The surface this minibinder covers is a helical patch on a carrier domain-containing protein from Actinomycetes. Leucines and serines make up much of it, alongside glutamates, an arginine, a tyrosine and a histidine.

Target sequence: MTELDDTASVVLNTLSEVLGKPIGELRAREALATHGWDSLSSLEALSRLESRLAVTLDLRAYHAAHTVTALIDLVAAAATSNAGAGRRG

Starting binder, 67 residues: SPPAAGMTRAEVEQFVADSEDYLERNPGHPYLDDLRDFLKHTAEAVKRGAPAEEIEKSVRMVDALLN

The predicted pose of the binder on its target:
Amino acid sequence: MTELDDTASVVLNTLSEVLGKPIGELRAREALATHGWDSLSSLEALSRLESRLAVTLDLRAYHAAHTVTALIDLVAAAATSNAGAGRRG
Amino acid sequence: SPPAAGMTRAEVEQFVADSEDYLERNPGHPYLDDLRDFLKHTAEAVKRGAPAEEIEKSVRMVDALLN
């Protein structure tokens, strides 16, 4: 399983937990707003995503993400930077 | 270190009050409605005595969008 597949699974599972929606519904309707995405659920998801993937997300970009795919892409980019691991300072 | 890690309850309350005052003076802020929501959640969490970790998340989001 590739890093993108692992990241997509983590994001979908996290959204499913926070929104109380099956993954199938999240895949069927990409727009986060249709699932009750709001300030509270976004904060809960943020904390879980940063912890589970050991990343620090760009919070303006996170706030601007309106679809499941946009969240996956944002988190994957952050996780790929961490997995590259040799770039310090 | 996390942005809210060393904040006392009084410091969080002051942060919320200052942020709300700023938004009243800046009604054209691009994130106005979102910031009011996050500040409401922060204030409610403080009132409940919520864990510092919960409060820290909302403070981080407010700070990022205010900035």
């Amino acid at each position: 399983m590739t890093e993108l597949d692992d990241t997509a699974s983590v994001v979908l599972n996290t959204l499913s937990e926070v929104l109380g929606k099956p993954i199938g519904e999240l895949r069927a309707r990409e727009a986060l707003a249709t699932h009750g995405w709001d300030s509270l659920s976004s904060l809960e998801a943020l904390s879980r995503l940063e912890s589970r993937l050991a990343v620090t997300l760009d919070l303006r970009a996170y706030h601007a993400a309106h679809t499941v795919t946009a969240l996956i892409d944002l988190v994957a980019a952050a996780a790929t930077s961490n997995a590259g691991a040799g770039r310090r300072g | 270190s996390p942005p809210a890690a060393g904040m006392t309850r009084a410091e969080v309350e002051q942060f919320v009050a200052d942020s709300e005052d700023y938004l009243e003076r800046n009604p054209g802020h691009p994130y106005l409605d979102d910031l009011r929501d996050f500040l409401k959640h922060t204030a409610e969490a403080v009132k409940r005595g919520a864990p510092a970790e919960e409060i820290e998340k909302s403070v981080r989001m407010v700070d990022a969008l205010l900035n």

The binder's second helix lies against target S39, L40, L43 and H63, while its third runs past target L43, S47 and E50 to L59, R60, Y62 and H63. All structures and binding outcomes here are computed predictions, not measurements. Each design is built on, and compared with, the best so far, called the parent.

## Design 1: position 34

What happens if D34→N removes a negative charge from the binder's second helix?

Result: The change is predicted to be harmful, so D34 stays. Aspartate and asparagine both rest against target H63 and hydrogen-bond to it, so the contacts do not explain the loss.

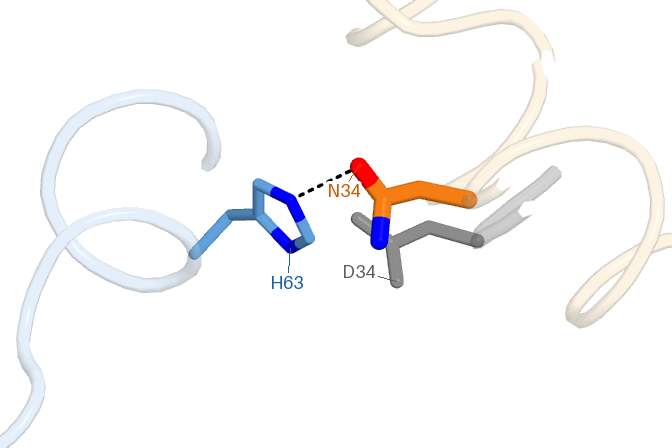
D34→N beside target H63, with the old side chain in gray, the new one in orange and the target in blue. The close-ups each come from a single predicted structure, whose polar contacts are dashed; the text follows the consensus of the predictions, so the two can differ.

## Design 2: position 64

How does the binder respond to A64→Y, near the end of its third helix?

Result: This is predicted to be very harmful, and alanine is kept. A64 sits against target L59 and makes a backbone hydrogen bond to target R60. With tyrosine, the binder cannot be placed reliably, perhaps because the chains approach too closely here for a ring.

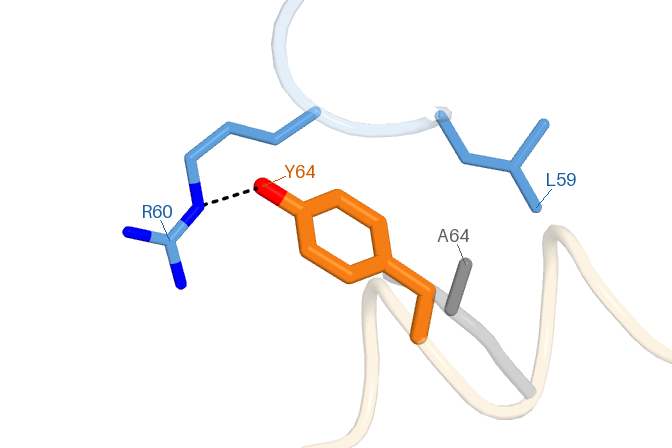
A64→Y with target L59 and R60.

## Design 3: position 38

What does F38→N do, exchanging a ring for an amide in the binder's second helix?

Result: It is predicted to do severe harm, and the parent stands. F38 lies against target S39 and L43, whereas the asparagine variant has no dependable modelled arrangement. A small polar group probably cannot replace the ring's hydrophobic surface.

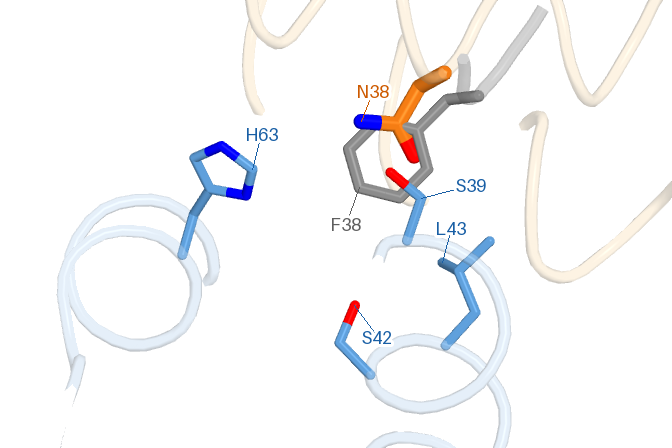
F38→N with target S39, S42, L43 and H63.

## Design 4: positions 37 and 38

What if the binder takes D37→Y and F38→M together?

Result: The pair is predicted to be harmful and is dropped. D37 only grazes target S39, while Y37 leans on S39 and L40. M38 keeps phenylalanine's partners, target S39 and L43, and binder K57 gains a salt bridge to target E44. These added contacts do not account for the decline, and neither change can be blamed alone.

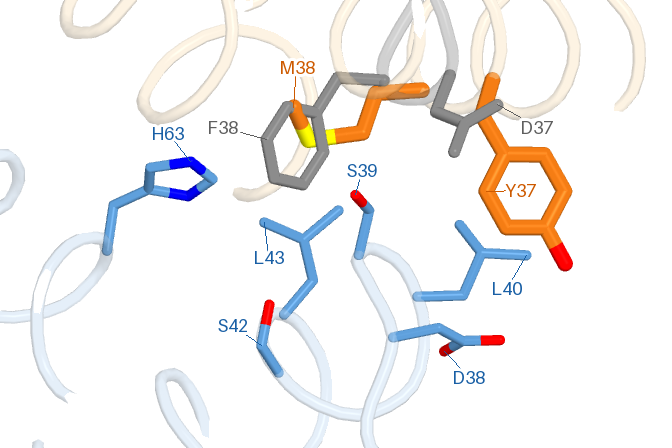
D37→Y and F38→M with target D38, S39, L40, S42, L43 and H63.

## Design 5: position 54

How does E54→F fare, trading an acid for a ring in the binder's third helix?

Result: The change is predicted to be helpful, and this design becomes the parent. E54 has no lasting contact with the target, but F54 settles against target L40, L43 and E44. The ring likely covers the leucines, and removing a negative charge near E44 may also help.

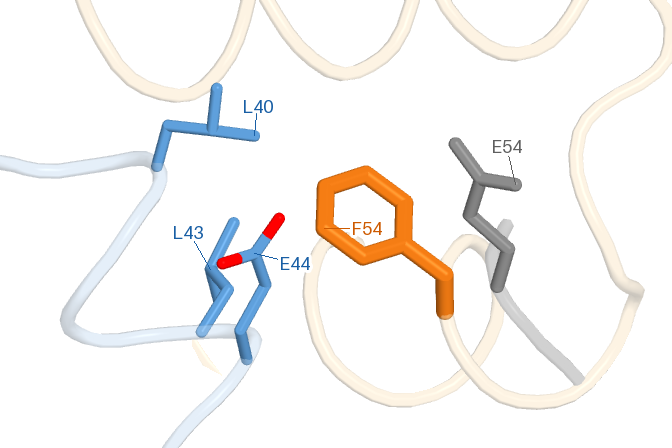
E54→F with target L40, L43 and E44.

## Design 6: positions 57 and 60

What follows when K57→V and R60→L replace two positive binder residues with hydrophobic ones?

Result: Together they are predicted to help, and both are carried forward. In the parent, K57 touches target L46 and S47 and forms a salt bridge with target E50. V57 keeps L46 and S47 but gives up the bridge. Binder R60 rests on target L59, which L60 only brushes. Thinner contacts do not explain a gain, and the credit cannot be divided between the changes.

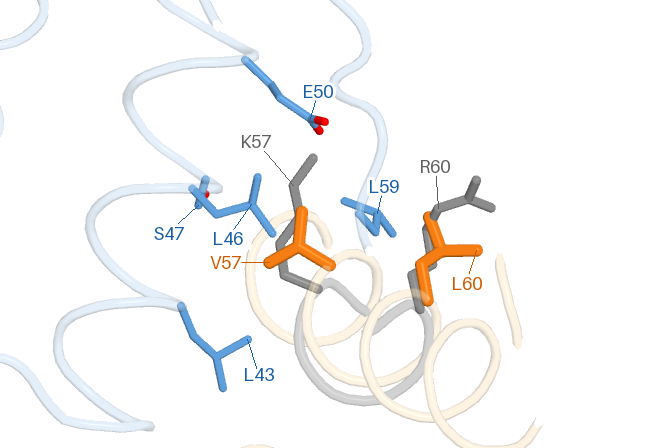
K57→V and R60→L with target L43, L46, S47, E50 and L59.

## Design 7: positions 38 and 41

What is the effect of pairing F38→L with H41→F in the binder's second helix?

Result: The combination is predicted to be very harmful, so neither is kept. In this parent, F38 reaches target H63 as well as S39 and L43, but L38 loses H63. F41 still lies against target S39 and L40, without histidine's hydrogen bond to S39. Either loss could contribute.

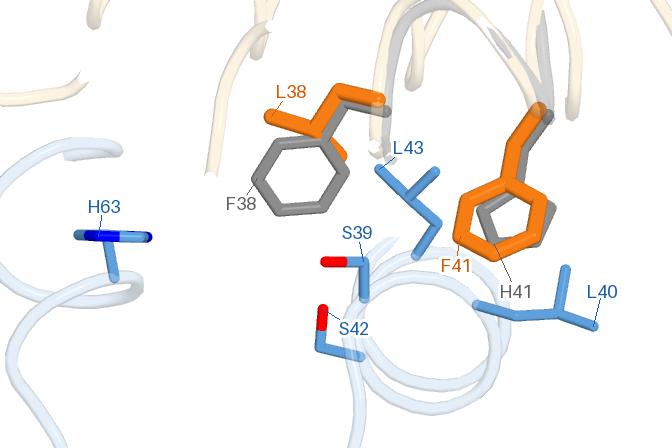
F38→L and H41→F with target S39, L40, S42, L43 and H63.

## Design 8: position 38 alone

And what does F38→L do by itself?

Result: It is predicted to be harmful, though less so than the pair, and F38 remains. Leucine again touches target S39 and L43 but misses H63, suggesting that the ring's size and shape matter beyond being hydrophobic. The comparison also implies that H41→F adds to the harm in design 7.

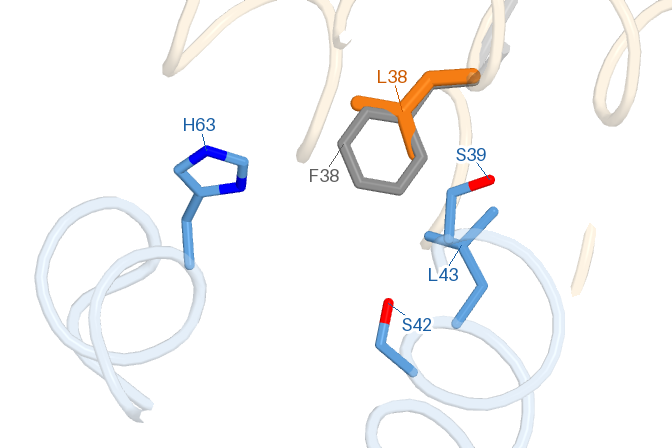
F38→L with target S39, S42, L43 and H63.

## Design 9: position 53

What comes of reversing a charge in the binder's third helix with E53→K?

Result: The reversal is predicted to be helpful, giving a new parent. E53 hardly meets target S47, whereas K53 rests on it and forms a salt bridge with target E50. Lysine plausibly turns repulsion into attraction, restoring a partner to the glutamate that lost one in design 6.

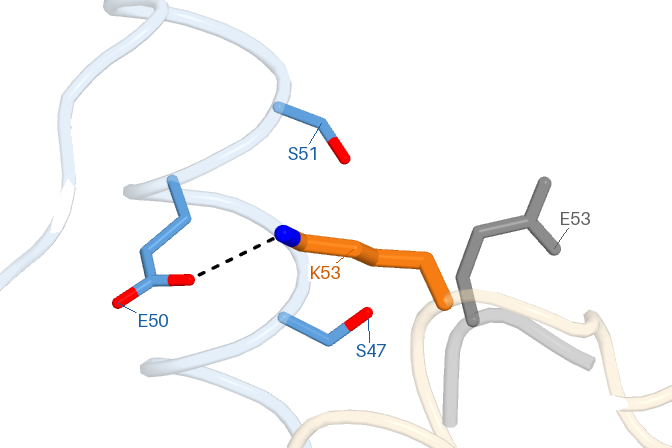
E53→K with target S47, E50 and S51.

## Design 10: position 54 again

How does the binder do with a small polar side chain here, through F54→S?

Result: Serine is predicted to be highly harmful, and F54 is retained. The ring's contacts with target L40, L43 and E44 vanish, leaving a faint touch on S47. Since serine is uncharged too, the benefit of F54 probably owes much to packing and not merely to the removal of glutamate.

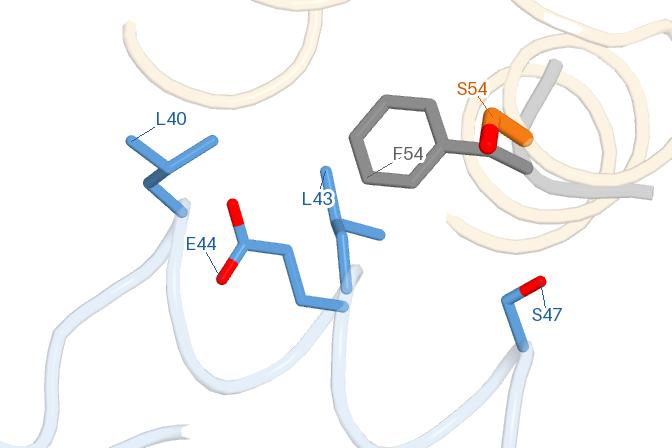
F54→S with target L40, L43, E44 and S47.

## Design 11: position 34 again

What does D34→N do in the present parent?

Result: This time it is predicted to be harmless, but it brings no gain and D34 stays. The hydrogen bond to target H63 gives way to simple contact, and binder K53 now also nestles against target E50. The contacts do not clearly explain the contrast with design 1, but a change's effect evidently can depend on its parent.

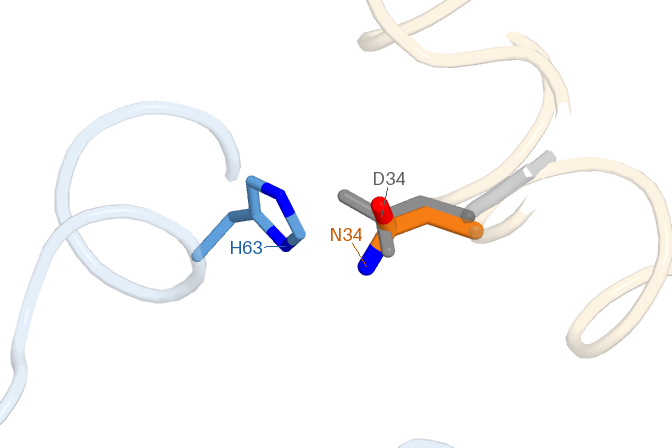
D34→N with target H63.

## Design 12: positions 41 and 60

What happens when the binder combines H41→F with L60→I?

Result: The two are predicted to be very harmful, and the parent is unchanged. F41 adds target L43 to its contacts with S39 and L40 but loses the hydrogen bond to S39. I60 sits more firmly on target L59, and binder D37 now touches and hydrogen-bonds to S39. As in design 7, losing histidine is a plausible cause, though H41→F is not isolated.

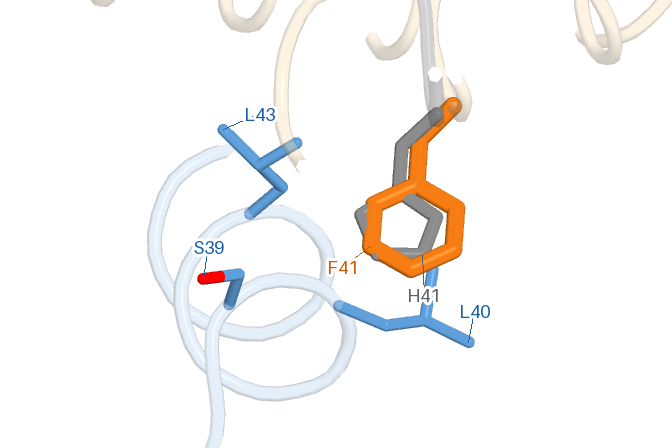
H41→F with target S39, L40 and L43.

## Design 13: position 37

What comes of reversing a charge in the binder's second helix with D37→R?

Result: Great harm is predicted, so D37 is kept. Both side chains merely skim target S39, which leaves the outcome unexplained. A residue with little direct contact is not necessarily free to change.

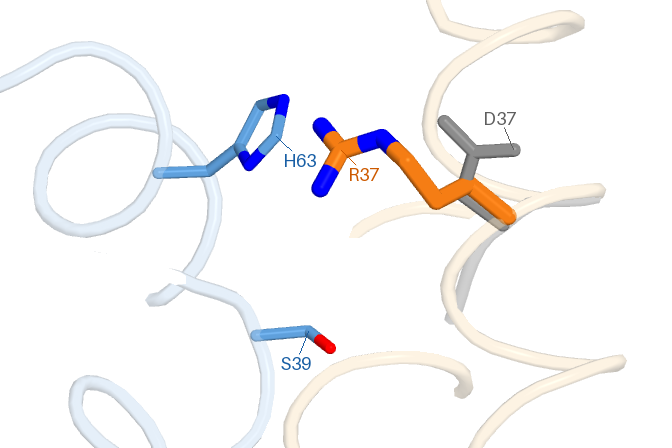
D37→R with target S39 and H63, the old binder overlaid on the new pose.

## Design 14: positions 57 and 60 again

How do two aromatic changes, V57→Y and L60→F, fare in the binder's third helix?

Result: They are predicted to be strongly harmful and are set aside. Y57 keeps target L46 and S47, and also touches and hydrogen-bonds to E50. F60 trades a light touch on target L59 for contact with R88. Meanwhile, binder K53 loses target S47 and its salt bridge to E50, and binder M61 loses target L43. The added bulk may disturb these neighbours, though neither ring is tested alone.

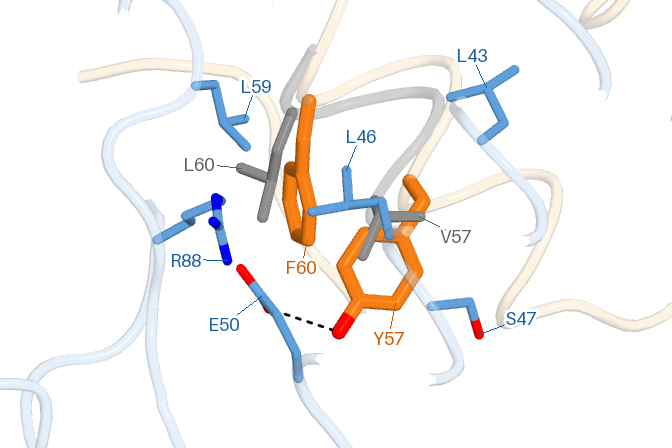
V57→Y and L60→F with target L43, L46, S47, E50, L59 and R88.

## Design 15: position 31

What if Y31→F removes a hydroxyl from a binder loop?

Result: The change is predicted to be harmless, with no advantage, and Y31 stays. Either ring lies against target H63, so the hydroxyl appears to contribute little.

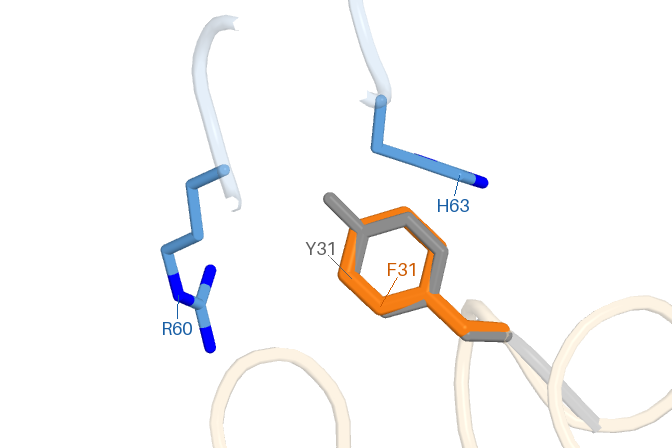
Y31→F with target R60 and H63.

## Design 16: position 67

What does N67→G do at the binder's C terminus?

Result: It is predicted to be neutral, and the parent keeps N67. Asparagine and glycine both make only glancing contact with target R60, suggesting that this side chain adds little.

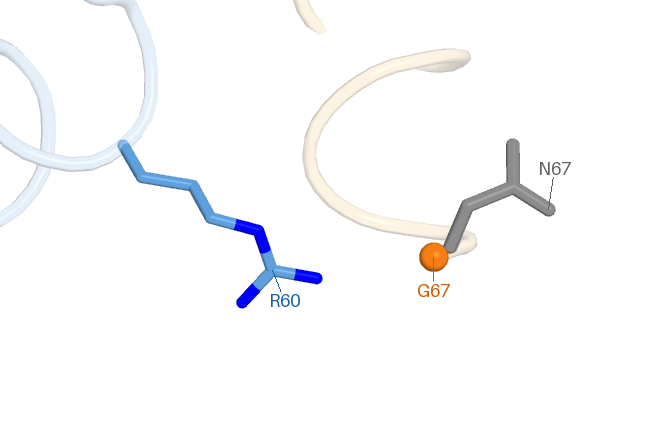
N67→G with target R60.

## The best design

Design 9 is the best overall. It carries E53→K, E54→F, K57→V and R60→L, and is predicted to bind far better than the start, with a confidently modelled interface.

Final sequence: SPPAAGMTRAEVEQFVADSEDYLERNPGHPYLDDLRDFLKHTAEAVKRGAPAKFIEVSVLMVDALLN

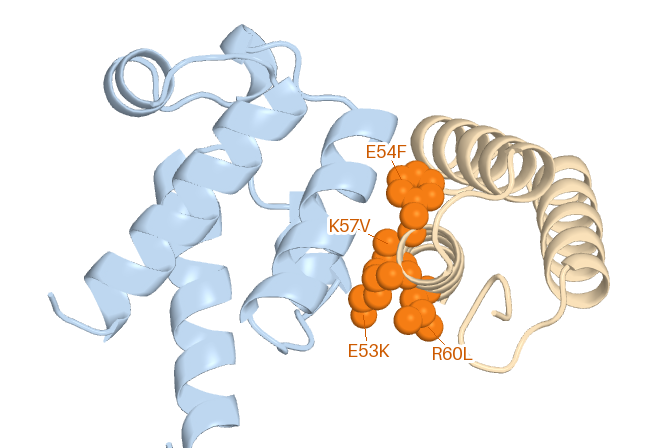
The whole final complex, with the target in pale blue, the binder in pale orange and the side chains that differ from the start as orange spheres.

## What this target wants

The predictions favor hydrophobic cover for the target's leucines. Phenylalanine is the best residue tried at binder position 38, against target S39, L43 and H63, and at position 54, against target L40, L43 and E44. Binder V57 covers target L46 and S47, and is favored together with L60. Small binder A64 fits against target L59. Binder S58, M61 and L65 extend the packing, although they are never varied.

Around this core, the predictions favor specific polar partners: binder K53 for a salt bridge to target E50, and probably H41 for a hydrogen bond to target S39. Beside target H63, aspartate is the safer choice at binder position 34, and either tyrosine or phenylalanine serves at 31.

They disfavor small polar residues at binder positions 38 and 54, leucine at 38, tyrosine at 64 and arginine at 37. Also best avoided are Y37 with M38, Y57 with F60, and both pairings that include F41. Several of these add contacts yet weaken predicted binding, so a fuller contact list is not enough reason to keep a change.